Researcher: The target is phosphatidylethanolamine-binding protein: MPLTLSSPAFHHNEEIPQKYTCEGTEVSPPLDVSNPPEGTKSFALIVDDPDAPDPKAPKMTWIHWVFYNLPVNVSTIPEKSAAAPAGSLPGLNSWKKIGYGGPCPPIGQHRYFHKLYALDILLPDLKNPGKEKLLDAMKGHILEEATLIGLYQKRKH

The starting nanobody, numbered sequentially, is: QVQLQESGGGLVQAGGSLRLSCAASGNTSNIYEMGWYRQAPGKERELVASITRDGSTDYADSVKGRFTISRDNAKNTVYLQMNSLKPEDTAVYYCAADLAVYPEDGLFVGEYKRYWGQGTQVTVSS

Backbone model:
């Protein structure tokens, strides 16, 4: 069975509930991890949006959440995790803050990629790394990755 | 960072009027849009009205013709004039502001950051 990342709050390729976005309370969504490969020592998560600012003319990927060194025995990440789930270390999002930033897309419906990495090591404290520094540190250590995609568009009348 | 201060809520009889104000302070130069949301007990927070820096407005169908949003750009303040109030308008009303966030080297808005006020209670008695 492959490594799987899922959420009780939304299905893959479905809308992220308003609660987890800038139009609601903007807390992190709950996530579930299943089927880690043998040899997994930790997990990392990067949540990002490749459709910024406009999916019809994307110019960059906007980073919403980064954390690493999640313990291998964790199968449930509760909603409203602080900067990072208990036992893990945080990284920087594109607002230059640690922790979760909710979907708040400028134009259109965006895709929010929740990418989970199963690693064969525990990383040293990288001191609030951005996505690229974390990816560099994980190079050669990724056993498997899993993706959960949520969708969001700001409401208009 | 931006702080939002709401005022003007209260108790009013059905058919009456209230005017809500929301003043933004702090780093306000990048505010793209401001607006009002409301949340009644047991309901989701819903958009009531919004206004962009250029004056474009958007209203929920349930308030069209009764509520008017306006903006004083010099004061970074938005107003919600609420006329012909109904008991169904009873809710906590929240001010929101969307600030444009630019990537470090970008000349375009990459994402927004939403700020919320504390909320002000509006109660319409029958």

Modeller: All structures and outcomes here are computed, with no measured affinities behind them.

Researcher: What happens with Y to F at position 59 and V to D at position 101?

Modeller: Predicted binding is far weaker, and the variant cannot be placed reliably. In CDR2, Y59 only grazes the target's H157, while V101 in CDR3 rests against target W62 and W95. A charge beside those rings is plausibly costly, though neither edit is isolated.

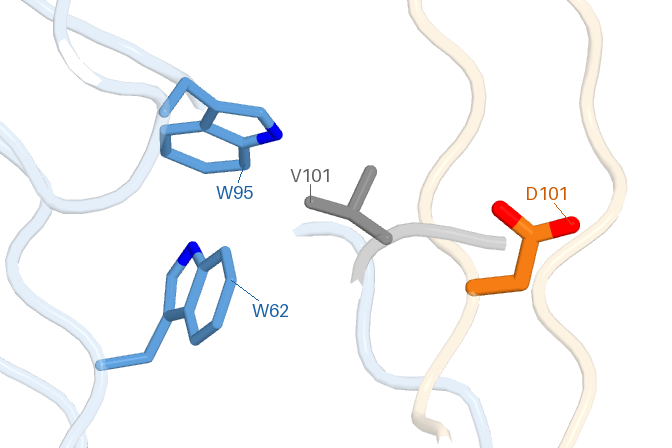
V to D at position 101 near target W62 and W95, with old side chains gray, new ones orange and target residues blue. Only one of the repeated predictions is pictured each time, with dashes for its possible hydrogen bonds; the description keeps to bonds found in a majority of the models.

Researcher: And D to S at position 58, with Y to F at position 102?

Modeller: That comes out behind in the prediction. D58 lies against the target's H157 and hydrogen-bonds to its backbone; the shorter serine does neither. Position 102 makes no lasting contact either way, so the lost grip on H157 is the likelier cause.

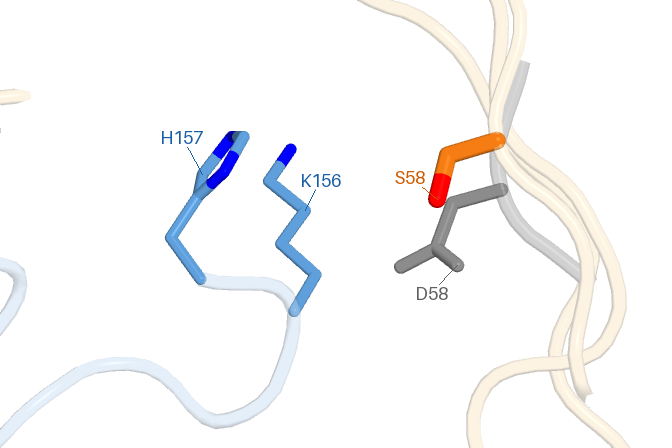
D to S at position 58, with target K156 and H157.

Researcher: What about V to P at position 109 and E to Y at position 111, both in CDR3?

Modeller: The modelled interface improves, making this the current lead. E111 puts a negative charge near the target's negative D49. Tyrosine removes that repulsion and hydrogen-bonds to target D49, H64 and Y112. It keeps the packing against W62, W95 and C104, and adds A52, H64, P105 and P106. Position 109 remains peripheral, so tyrosine probably contributes more, although the edits come together.

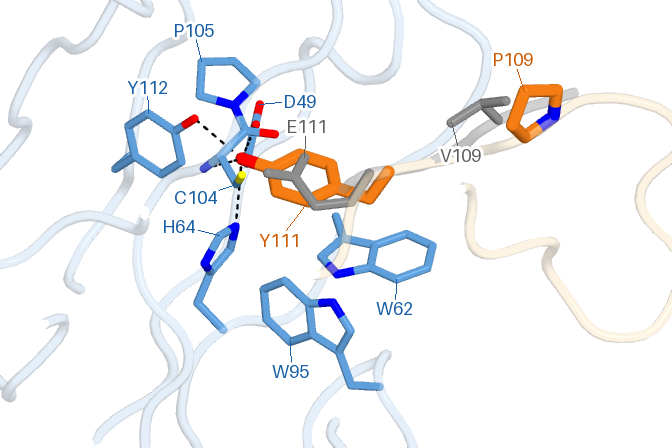
E to Y at position 111 and V to P at position 109, with target D49, W62, H64 and Y112.

Researcher: Y to R at position 111, plus Y to W at position 112?

Modeller: Predicted binding is much weaker, with no dependable pose. Arginine may fit the aromatic pocket poorly, despite the target's acidic D49. The binder's Y112 sits against target P106, where tryptophan adds bulk, so either edit could be responsible.

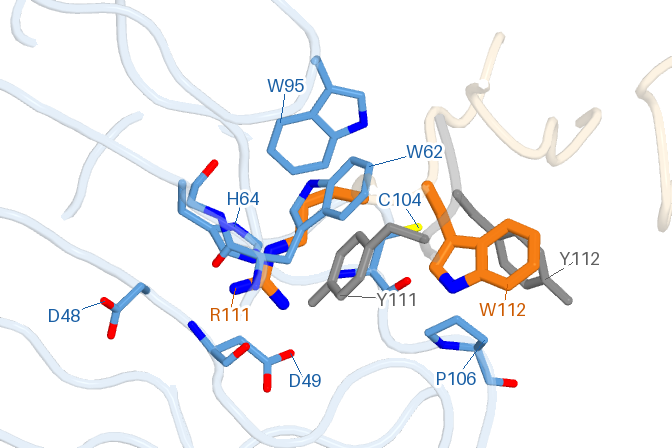
Y to R at position 111 and Y to W at position 112, laid onto the earlier pose near target D49, W62 and P106.

Researcher: How does Y to L at position 111 fare alone?

Modeller: It falls far behind in the prediction, and its placement is uncertain. Leucine has neither a flat ring nor a side-chain hydrogen-bonding group, which suggests that hydrophobicity alone cannot satisfy this pocket.

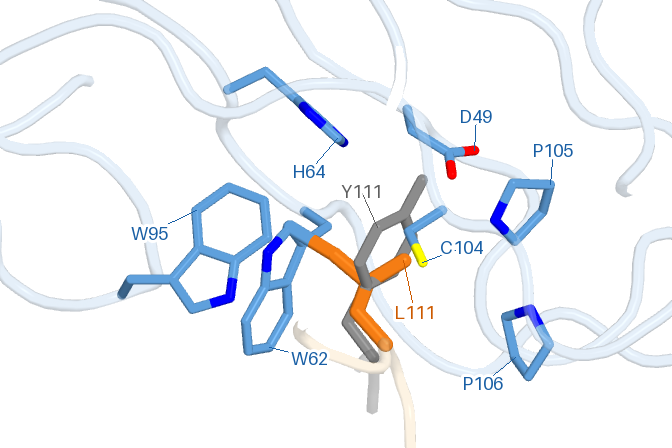
Y to L at position 111, with target D49, W62, H64 and W95.

Researcher: Take P to N at position 109 and G to N at position 110.

Modeller: The modelled interface deteriorates sharply, leaving no trustworthy arrangement. P109 brushes target P53, and G110 skims a surface including M60 and W62. Asparagines might crowd that surface or reshape the loop leading into the binder's Y111.

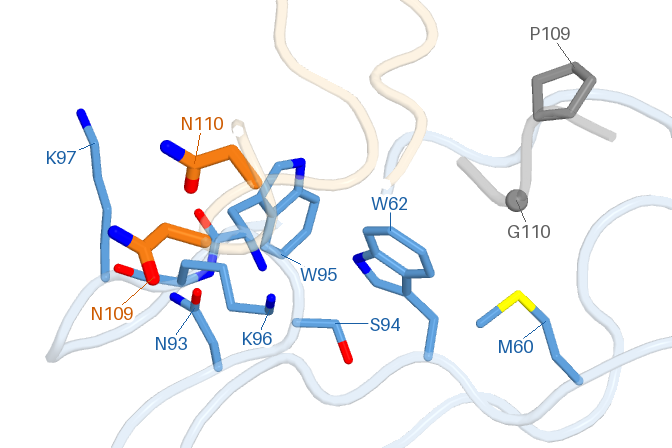
P to N at position 109 and G to N at position 110, laid onto the earlier pose near target M60, W62 and W95.

Researcher: What of G to R at position 110, with R to Y at position 114?

Modeller: Predicted binding is far weaker, and no pose is convincing. The binder's R114 leans on target C22 near the like-charged K154. Tyrosine would remove that repulsion, but arginine may be too large for glycine's place. The two effects cannot be separated.

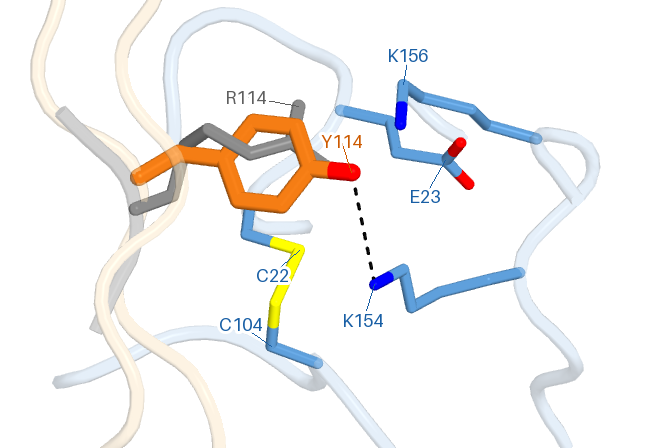
R to Y at position 114, with target C22 and K154.

Researcher: And Y to H at position 111?

Modeller: It comes out about level in the prediction, so the current lead keeps tyrosine. Histidine still nestles against target W62 and W95 and hydrogen-bonds to target H64 and Y112, though not to D49. A polar aromatic ring seems to be enough, with the D49 bond dispensable.

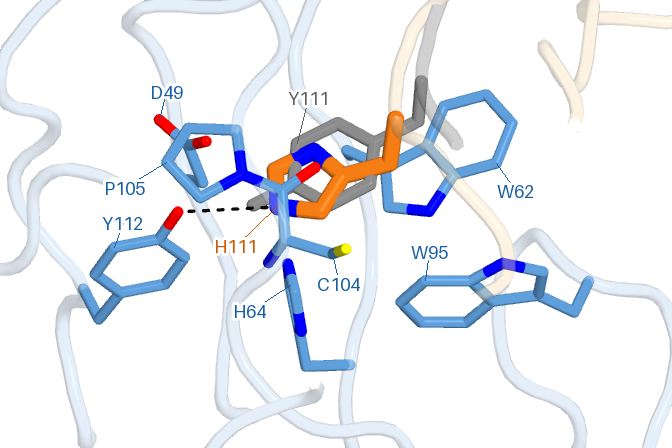
Y to H at position 111, with target D49, W62, H64 and Y112.

Researcher: What does Y to T at position 112 do?

Modeller: Predicted binding is stronger, and this becomes the current lead. The residue keeps its backbone hydrogen bond to target W95 and now rests on C104 instead of P106. Meanwhile, binder E33 loses a salt bridge to target K154, so the contacts do not readily explain the gain.

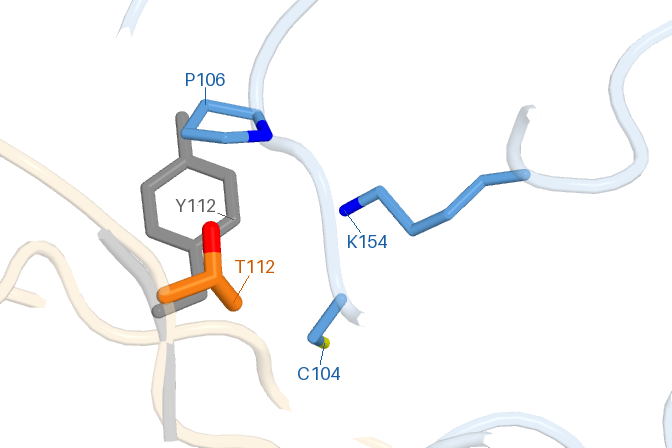
Y to T at position 112, with target C104, P106 and K154.

Researcher: Then G to A at position 110 and T to F at position 112?

Modeller: The pair comes out ahead in the prediction and is carried forward. Alanine's methyl group settles against target M60 and W62, which glycine only skims. Phenylalanine trades the target's C104 for P106 and keeps the backbone bond to W95. Closer nonpolar packing may outweigh the hydrogen bonds that binder Y111 and W116 lose to the target's backbone, but neither edit gets sole credit.

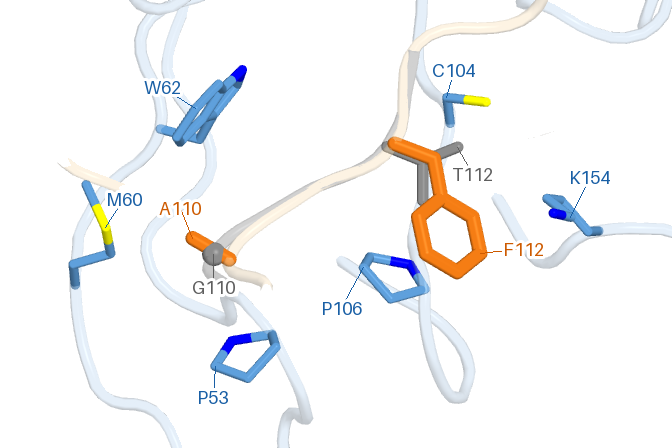
G to A at position 110 and T to F at position 112, with target M60, W62 and P106.

Researcher: How about E to K at position 104, with F to M at position 108?

Modeller: The modelled interface deteriorates badly. E104 forms a salt bridge with target K96, and F108 lies against target P53 and K59; neither replacement holds a contact. Charge reversal and loss of the ring could both contribute.

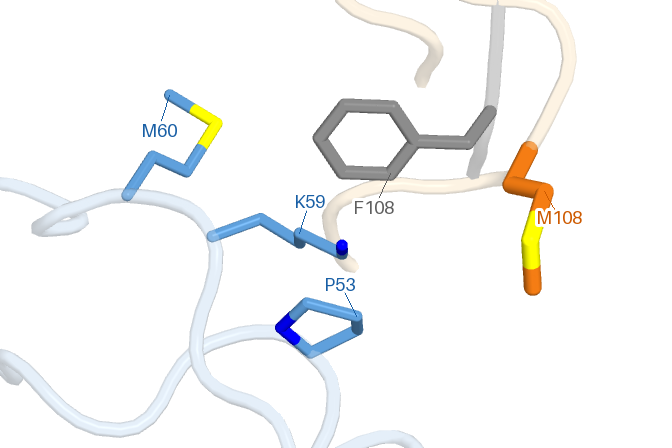
F to M at position 108, with target P53, K59 and M60.

Researcher: P to Y at position 103, together with Y to R at position 111?

Modeller: Predicted binding is much weaker, without a reliable placement. The binder's P103 touches target M60 and may stiffen CDR3. Arginine again displaces the ring from the pocket, a plausible cause, though it never appears alone.

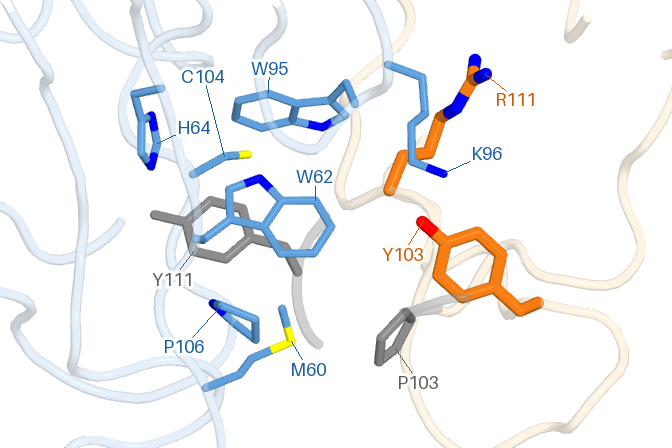
P to Y at position 103 and Y to R at position 111, laid onto the earlier pose near target M60, W62 and H64.

Researcher: What about Y to N at position 111 and R to V at position 114?

Modeller: This variant lands far behind in the prediction. Asparagine touches only target W62 and W95, losing tyrosine's hydrogen bonds, while valine preserves the contact with target C22. The underfilled pocket is the likelier problem, and new contacts from binder E33, E44 and L47 do not compensate.

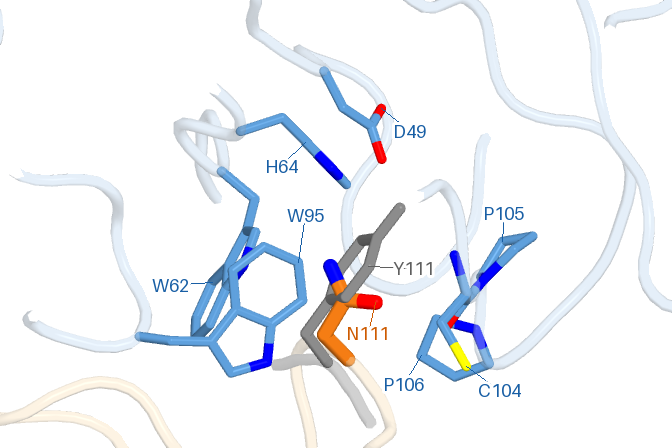
Y to N at position 111, with target D49, W62, H64 and W95.

Researcher: And Y to L at position 111, now on the lead carrying A110 and F112?

Modeller: Again, predicted binding is far weaker. This time there is a pose to inspect: leucine meets target W62 and W95, but gives up the remaining packing and the bonds to target D49, H64 and Y112. That supports the value of a polar ring.

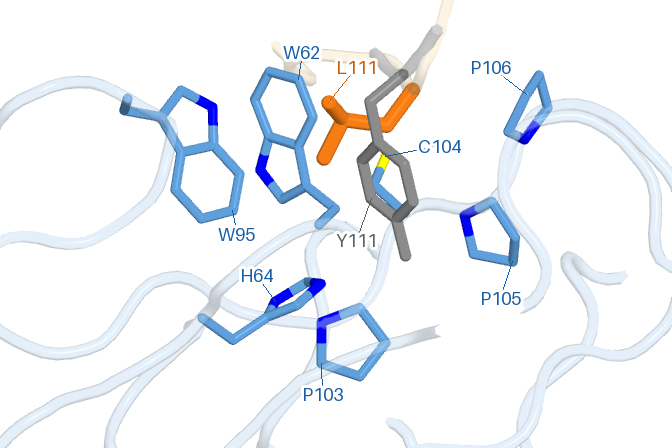
Y to L at position 111, with target W62, H64 and W95.

Researcher: What happens with F to V at position 112 and K to M at position 113?

Modeller: The modelled interface deteriorates greatly, and the nanobody shifts position. F112 engages target W95 and P106, and K113 rests against W95; both replacements lose hold. Since the similarly sized threonine is favored at 112 earlier, shrinking that side chain is an incomplete explanation.

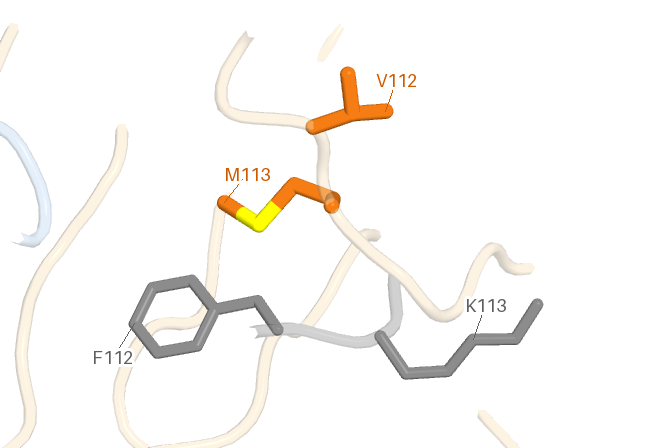
F to V at position 112 and K to M at position 113, with the old binder laid onto the new pose.

Researcher: Which design is best overall?

Modeller: The one carrying P109, A110, Y111 and F112. Its predicted binding is far stronger than the start's, with a confidently modelled interface: QVQLQESGGGLVQAGGSLRLSCAASGNTSNIYEMGWYRQAPGKERELVASITRDGSTDYADSVKGRFTISRDNAKNTVYLQMNSLKPEDTAVYYCAADLAVYPEDGLFPAYFKRYWGQGTQVTVSS

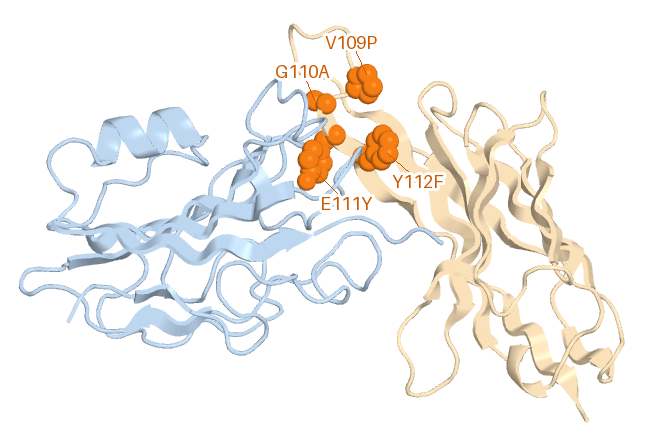
The final complex, with the target pale blue, the binder pale orange and side chains that differ from the start as orange spheres.

Researcher: What does this target want from a binder?

Modeller: The predictions favor a hydrogen-bonding aromatic ring, tyrosine or histidine, at binder position 111, packed between target W62 and W95 and reaching target H64 and Y112. Leucine there is disfavored, as are the variants containing asparagine or arginine. The best design flanks that ring with a small alanine at 110 and phenylalanine at 112, although 112 need not be aromatic.

On evidence from paired edits, the predictions also favor keeping the binder's nonpolar V101, P103 and F108 against target W62, M60 and P53, K113 against W95, acidic E104 opposite K96, and D58 at H157. They argue against bulk at 110, a negative charge at 101 and a positive one at 104.